# A minibinder at the tryptophan site of general stress protein 26

A tryptophan marks the binding site on a putative stress protein (general stress protein 26) from Rhodobacterales. It sits in a short helix, near a phenylalanine and a group of strands. All structures and effects described here come from a prediction model, and real binding may differ.

Target sequence: MANRPETDIEAEKQLWDQLSDTRTGMLWVQGSGQHPQPMTHFADPDSGALWFITASDTDLVAAMGEGAQAGFTLVSGSGDYHASMTGPLVPYNSDEKIDELWNFAVAAWFEKGRADETVQLIKFTPREASVWASQGNPVLVGLKMMRAAMTEGESHPDVGTHKVLHLSIAA

Starting binder: QRPEYEYQPPPSPARNEEAFEEQMRDMGERFAREAAEVMRNGSEEERRRFFRKQERRFNQMMDDAADVFGGHVYFPNQYRRKR

The predicted pose of the binder on its target:
């Protein structure tokens, strides 16, 4: 779309900031019958993608195949942000990208380190996300809830936001 | 859990330490080689860019080490095919 509401732009920026500030979420392949698994992601806001370095002989990669629809969920460390996103998950062939992301903590999982032939980069591109951003101050939230309870007929206090975002495809 | 796959537990602390030492060694060897090249053939700007890049790489490695040795676990996989 040529013109997006500013609140959607801000929510999308917040999503990418949270993805960049967290290290691990729950990843699953839709329709596979597999439970979501904890997977450490590398956020790439410029490409609109999350990268995962994994092993080619895993149940996850077998379910992904040449490409699949996947989901990824995230909770911030402070517990005040939650996101659930869906989009394609595909294998990606780039030694340059693997070398950019590679570190010793990943290497420790592979028998031959970086040279291990099972090393497989996969790319997740979120297309749609459902996000919840709550007020982080529990005292303030409690005060807002008490005030709402004291006023008959009032709706719930505004202690957080929820939005569904339709994410742009990066070039 | 599928019977042809088995859970892969996280690396031991000793394995994490070994991997860190290997990365330190590899970074040092790469730095020495590339620094010699940029000092021989690089412009002043290329030299500045190179050393800033190396500082960022070192700082990132130290941040990763602080996380891992502080208890964070990197999860590249969970279940691998049985041998």
């Amino acid at each position: 779309m040529a013109n997006r509401p500013e609140t959607d732009i801000e929510a999308e920026k917040q999503l990418w900031d949270q993805l960049s500030d967290t290290r691990t979420g729950m990843l699953w392949v839709q329709g596979s019958g597999q439970h979501p698994q904890p997977m450490t992601h590398f956020a790439d806001p410029d490409s609109g993608a999350l990268w995962f370095i994994t092993a080619s002989d895993t149940d996850l990669v077998a379910a992904m195949g040449e490409g699949a629809q996947a989901g990824f969920t995230l909770v911030s460390g402070s517990g005040d942000y939650h996101a659930s996103m869906t989009g394609p998950l595909v294998p990606y062939n780039s030694d340059e990208k693997i070398d950019e992301l590679w570190n010793f903590a990943v290497a420790a999982w592979f028998e031959k380190g970086r040279a291990d032939e099972t090393v497989q980069l996969i790319k997740f591109t979120p297309r749609e996300a459902s996000v919840w951003a709550s007020q982080g101050n529990p005292v303030l939230v409690g005060l807002k809830m008490m005030r709402a309870a004291m006023t008959e007929g009032e709706s719930h206090p505004d202690v957080g936001t929820h939005k569904v975002l339709h994410l742009s495809i990066a070039a | 859990q599928r019977p042809e796959y088995e859970y892969q537990p996280p690396p031991s602390p000793a394995r994490n330490e070994e991997a860190f030492e290997e990365q330190m060694r590899d970074m040092g060897e790469r730095f020495a080689r590339e620094a010699a090249e940029v000092m021989r053939n690089g412009s002043e700007e290329e030299r500045r860019r190179f050393f800033r890049k190396q500082e960022r790489r070192f700082n990132q490695m130290m941040d990763d080490a602080a996380d891992v040795f502080g208890g964070h676990v990197y999860f590249p996989n969970q279940y691998r095919r049985k041998r």

The binder's two helices meet the target's Phe104, and its early loop lies against the target's Trp109. A later loop runs between that tryptophan and the target's strands, leading into a short binder strand beside the target's Asp57 and Asp59. Each mutant is compared with the parent sequence, the best binder up to that point.

## The short strand and its approach

With isoleucine in place of Pro9 and serine in place of Tyr79, the binder is predicted to bind far more weakly. In the parent, Pro9 of the early loop only grazes the target's Trp109, while Tyr79 in the strand rests on the target's Asp59 and pairs with its backbone. The mutant has no reliable modelled position, so its contacts cannot be read. Losing an aromatic side chain suited to strands is one plausible cause.

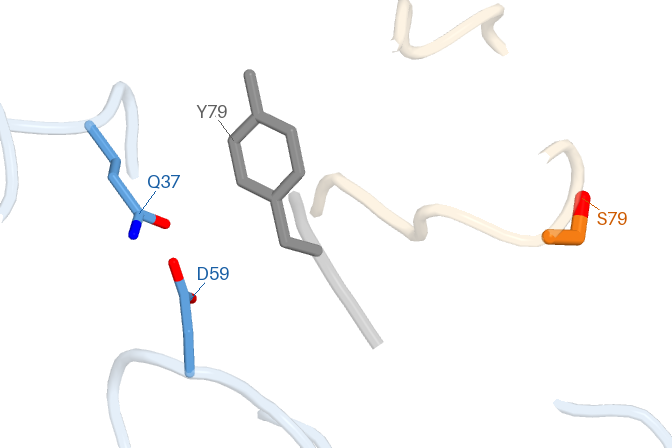
Serine in place of Tyr79, laid onto the parent's pose near the target's Gln37 and Asp59, with the old side chain gray, the new one orange and target residues blue. Each close-up shows one of several predicted models, with close polar atoms joined by dashes; some don't hold up in repeat predictions, and the text doesn't count them.

Histidine in place of Asn77 and valine in place of Arg80 give a mutant predicted to bind more weakly. Loop position 77 moves from the target's Thr58 to Trp109. In the strand, Arg80 lies against the target's Ala55, forms a salt bridge with Asp57 and hydrogen-bonds to Thr118. Valine, short and uncharged, can make neither polar interaction, which probably contributes.

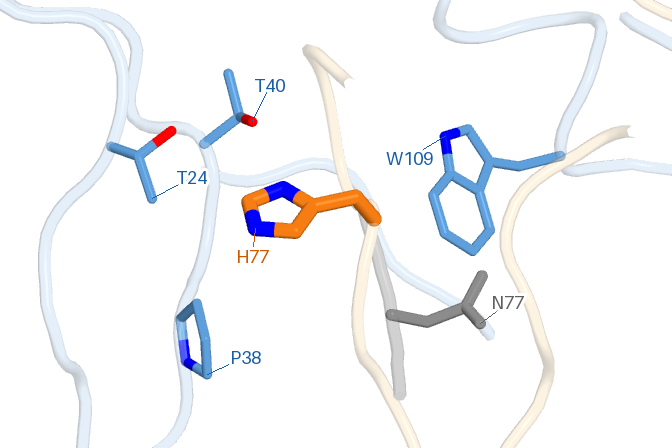
Histidine in place of Asn77, with the old binder laid onto the new pose, near the target's Thr24, Pro38, Thr40 and Trp109.

## The loops around Trp109

Asparagine in place of Pro10 and tyrosine in place of Phe75 leave predicted binding about the same. Asn10 retains little of the proline's contact with the target's Trp109. Tyr75, in the later loop, keeps the backbone bonds to the target's Thr40 and the contacts with Pro38 and Met39, but trades Trp109 for Thr24. The added hydroxyl appears tolerated, and the parent stays.

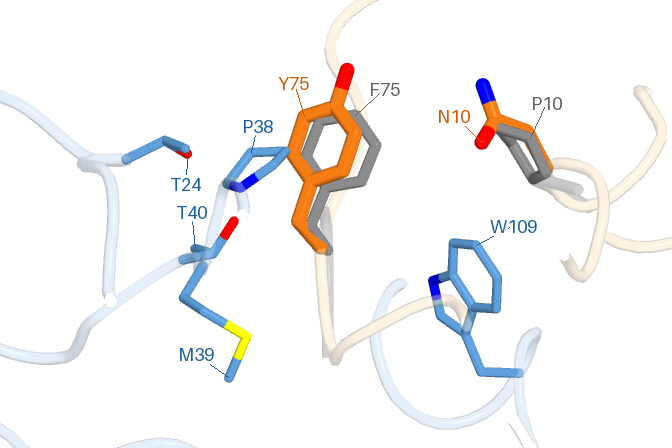
Tyrosine in place of Phe75 and asparagine in place of Pro10, with the target's Thr24, Pro38, Met39, Thr40 and Trp109.

A mutant with serine in place of Pro11, proline in place of Tyr74 and valine in place of Pro76 is predicted to bind more weakly. Ser11 keeps the target's Ala108 but loses Trp109. Pro74 still touches the target's Thr40 and Ala105 but lacks the tyrosine's hydrogen bond to Arg23, while Val76 preserves the old contacts. The rings removed at 11 and 74 are the likelier causes.

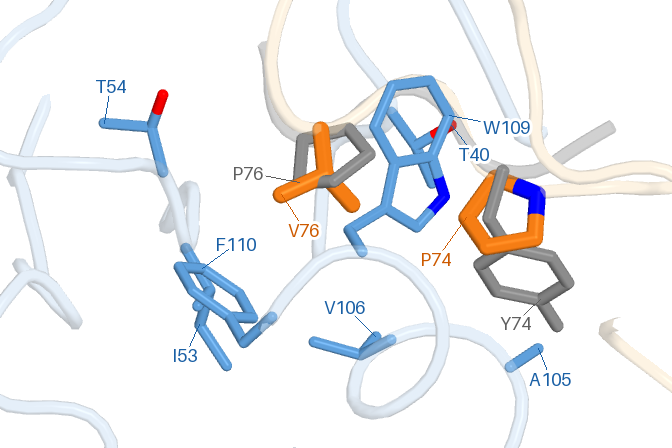
Proline in place of Tyr74 and valine in place of Pro76, with the target's Thr40, Ile53, Thr54, Ala105, Val106, Trp109 and Phe110.

Combining tyrosine in place of Phe75 with valine in place of Pro76 yields a binder predicted to bind more tightly, and it becomes the parent sequence. Tyr75 again reaches the target's Thr24. Val76, like proline, sits against the target's Trp109 and Phe110 and makes a backbone hydrogen bond to Thr54. The binder's Asp64 and Tyr74 gain hydrogen bonds to the target's Asn103. Valine may let the loop settle differently, although neither replacement is tested alone.

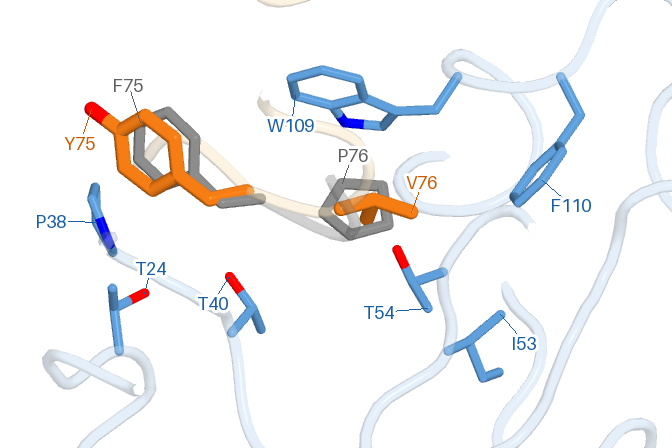
Tyrosine in place of Phe75 and valine in place of Pro76, with the target's Thr24, Pro38, Thr40, Ile53, Thr54, Trp109 and Phe110.

## The helices and the neighbouring loop

Asparagine in place of Gln23, arginine in place of Asp63 and proline in place of Val76 produce a mutant predicted to bind far more weakly. In the first helix, the shorter Asn23 still touches the target's Phe104 but loses the hydrogen bond to its backbone and the contact with Asn103. In the second helix, Asp63 has no steady contact, whereas Arg63 brings positive charge near the target's Arg23 and may repel it. Pro76 loses the target's Phe110.

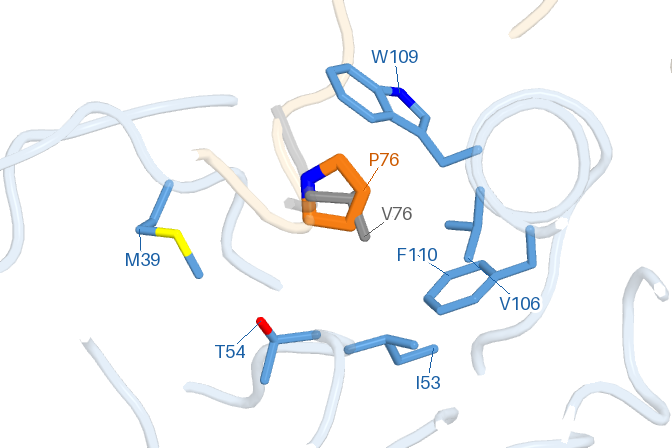
Proline in place of Val76, with the target's Met39, Ile53, Thr54, Val106, Trp109 and Phe110.

With leucine in place of Asn16, tyrosine in place of Gln23 and phenylalanine in place of Tyr74, the binder is predicted to bind more tightly, and all three are carried forward. Position 16, in the first helix, only skims the target before and after. Tyr23 gives up the glutamine's hydrogen bond but spreads its ring over the target's Trp102, Asn103 and Phe104. Phe74 loses the target's Asn103 and Phe42, keeps Thr40, Ala105 and Val106, and now lies against Arg23. The binder's Val76 also gains the target's Val106. Nonpolar contact seems to outweigh the lost hydrogen bonds.

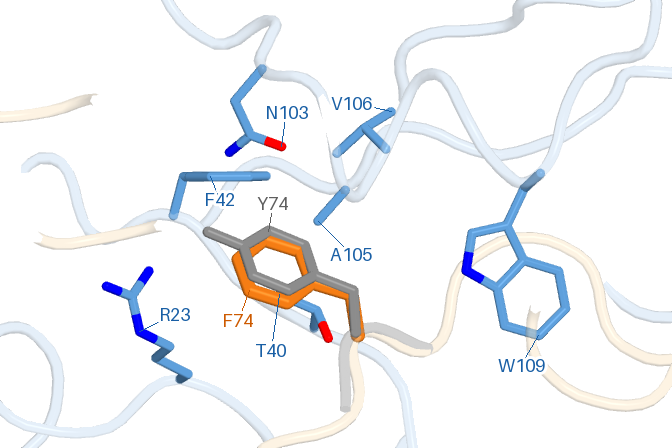
Phenylalanine in place of Tyr74, with the target's Arg23, Thr40, Phe42, Asn103, Ala105, Val106 and Trp109.

## The rim and centre of the site

Serine in place of Pro9 and asparagine in place of Asp63 make no appreciable difference to predicted binding, and neither is kept. Old and new side chains alike merely brush the target, at Trp109 and Arg23 respectively. This tolerance at position 9 casts more suspicion on Ser79 in the first mutant, although isoleucine could behave differently from serine.

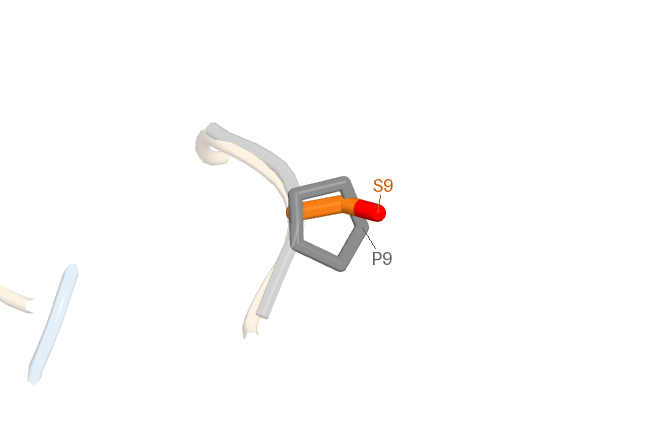
Serine in place of Pro9, with no target residue close enough to be drawn.

A binder carrying asparagine in place of Gln1, glutamate in place of Gln8 and alanine in place of Phe74 is predicted to bind far more weakly. Positions 1 and 8 have little or no target contact either way. Ala74 abandons the ring's contacts with the target's Arg23, Ala105 and Val106, and takes over Tyr75's backbone pairing with the target's Thr40. The loop appears to slip by one residue, suggesting that the ring helps hold it in register.

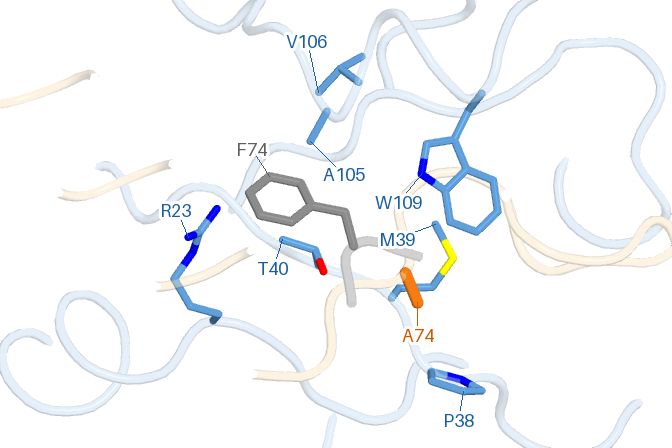
Alanine in place of Phe74, with the target's Arg23, Pro38, Met39, Thr40, Ala105, Val106 and Trp109.

Methionine in place of Pro10, tyrosine in place of Phe69 and alanine in place of Val73 weaken predicted binding. Position 10 still meets the target's Trp109, position 69 in the second helix still meets Phe104, and loop position 73 remains marginal. The contacts do not explain the loss.

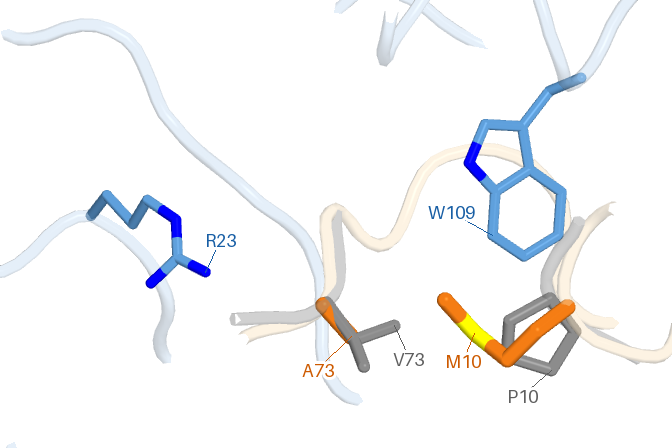
Alanine in place of Val73 and methionine in place of Pro10, with the target's Arg23 and Trp109.

## The later loop and the target's Val106

Given glutamine in place of His72 and proline in place of Val76, the binder is predicted to bind more weakly. Loop position 72 stays against the target's Arg23. Pro76 and the binder's Phe74 both lose the target's Val106, and the binder's Asn77 loses Trp109. The rigid proline may keep the loop from fitting closely along this helix.

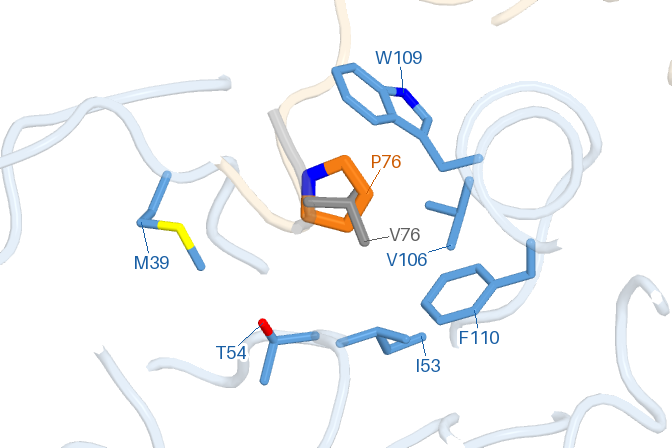
Proline in place of Val76, with the target's Met39, Ile53, Thr54, Val106, Trp109 and Phe110.

The mutant with isoleucine in place of Phe20, methionine in place of Asn77 and methionine in place of Arg80 is predicted to bind far more weakly. Ile20, in the first helix, keeps the target's Phe104. Met77 loses the asparagine's hydrogen bond to the target's Trp109 backbone and moves toward Ile53 and Val106, taking over Val76's bond to Thr54. Met80 loses the Asp57 salt bridge and pairs with the target's Asp59 instead. The chain again seems to slip, perhaps because greasy side chains replace polar anchors.

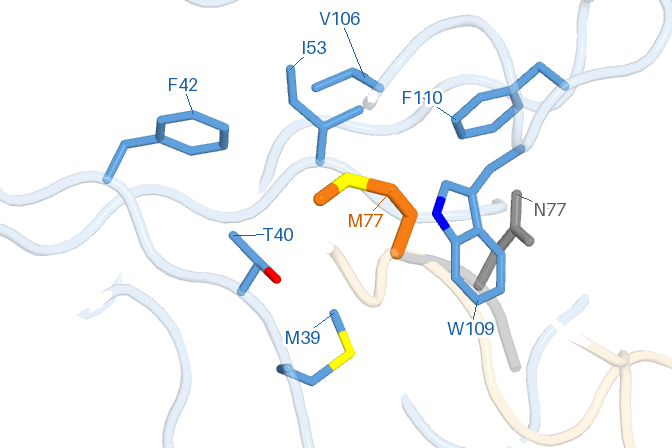
Methionine in place of Asn77, with the old binder laid onto the new pose, near the target's Met39, Thr40, Phe42, Ile53, Val106, Trp109 and Phe110.

When the binder has methionine in place of Tyr75 and phenylalanine in place of Val76, it is predicted to bind more weakly. Met75 keeps the backbone bonds but loses the target's Met39. Phe76 leaves the target's Phe110 and extends to Thr40, Phe42 and Ala105, while the binder's Phe74 loses the target's Val106. The larger side chain may compete with Phe74 for space.

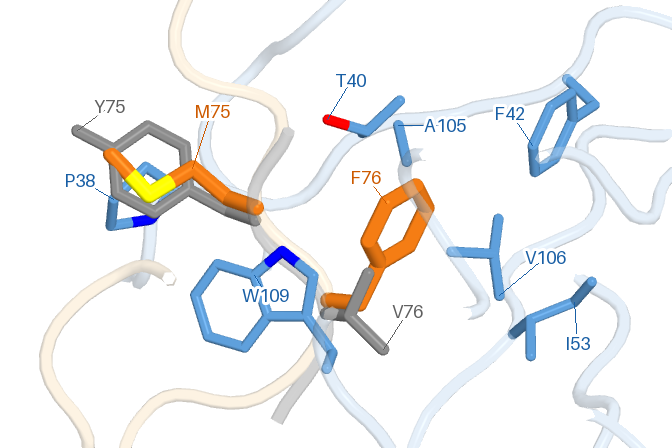
Phenylalanine in place of Val76 and methionine in place of Tyr75, with the target's Pro38, Thr40, Phe42, Ile53, Ala105, Val106 and Trp109.

## The flanks of the target's helix

Asparagine in place of Leu16 and lysine in place of Arg81 leave predicted binding essentially unchanged, so the parent stands. Position 16 remains peripheral, although the binder's Tyr23 loses the target's Trp102. Strand position 81 pairs with the target's Asp57 through its backbone, which lysine also supplies. The earlier gain therefore probably owes more to Tyr23 or Phe74 than to Leu16.

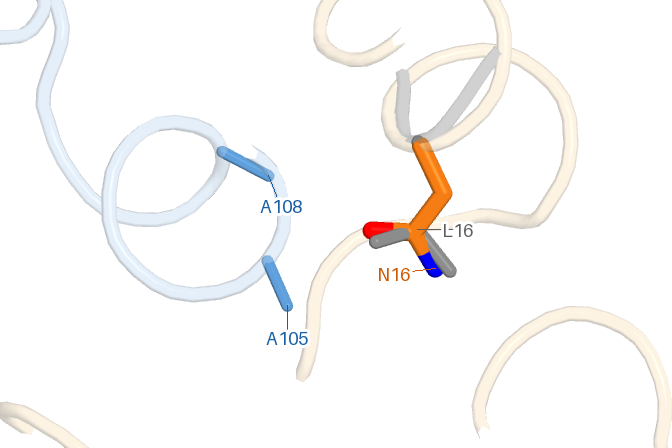
Asparagine in place of Leu16, with the target's Ala105 and Ala108.

Arginine in place of Phe20 and glutamate in place of Asp64 give a binder predicted to bind more weakly. Arg20 still touches the target's Phe104, but substitutes a charged chain for an aromatic partner. In the second helix, the longer Glu64 keeps the hydrogen bond to the target's Asn103 but loses the salt bridge with Arg23. Either change could contribute.

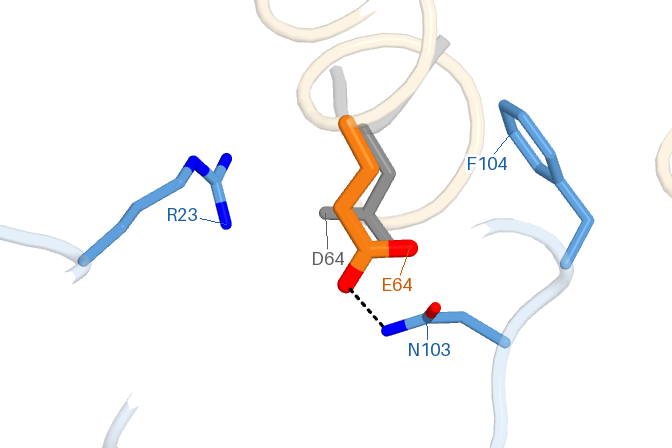
Glutamate in place of Asp64, with the target's Arg23, Asn103 and Phe104.

## What the predictions favor

The best design carries Leu16, Tyr23, Phe74, Tyr75 and Val76. Its interface is modelled with confidence, and it is predicted to bind far more tightly than the starting binder.

Final binder: QRPEYEYQPPPSPARLEEAFEEYMRDMGERFAREAAEVMRNGSEEERRRFFRKQERRFNQMMDDAADVFGGHVFYVNQYRRKR

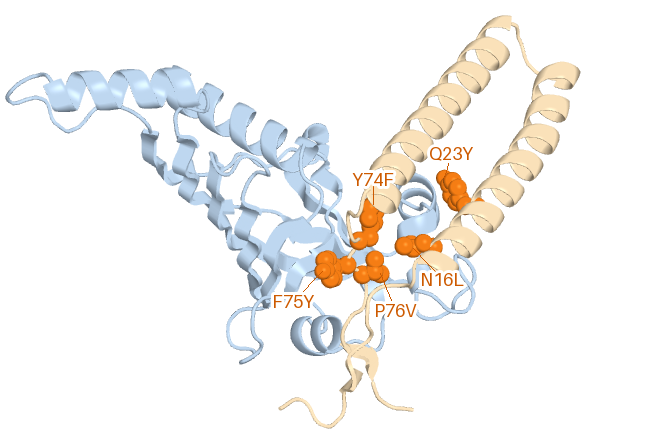
The final complex, with the target pale blue, the binder pale orange and side chains that differ from the start as orange spheres.

The predictions favor a binder that encloses the target's helix from Phe104 to Trp109 while pairing its backbone with the target's Thr40, Asp57 and Asp59. The later loop is central, with aromatic rings at 74 and 75, a compact valine at 76 and a polar asparagine at 77. The binder's Phe20, Tyr23 and Phe69 cover the target's Phe104, and Pro10 and Pro11 lie against its Trp109. Tyr79 and Arg80 suit the target's acidic Asp59 and Asp57, and aspartates at 64 and 67 complement its Arg23. Positions 9, 16 and 81 tolerate some variation.

Because the replacements come in groups, the cautions are inferences. The predictions disfavor small side chains at 74 or 79, proline or a bulky ring at 76, nonpolar residues at 77 or 80, and added positive charge near the target's Arg23.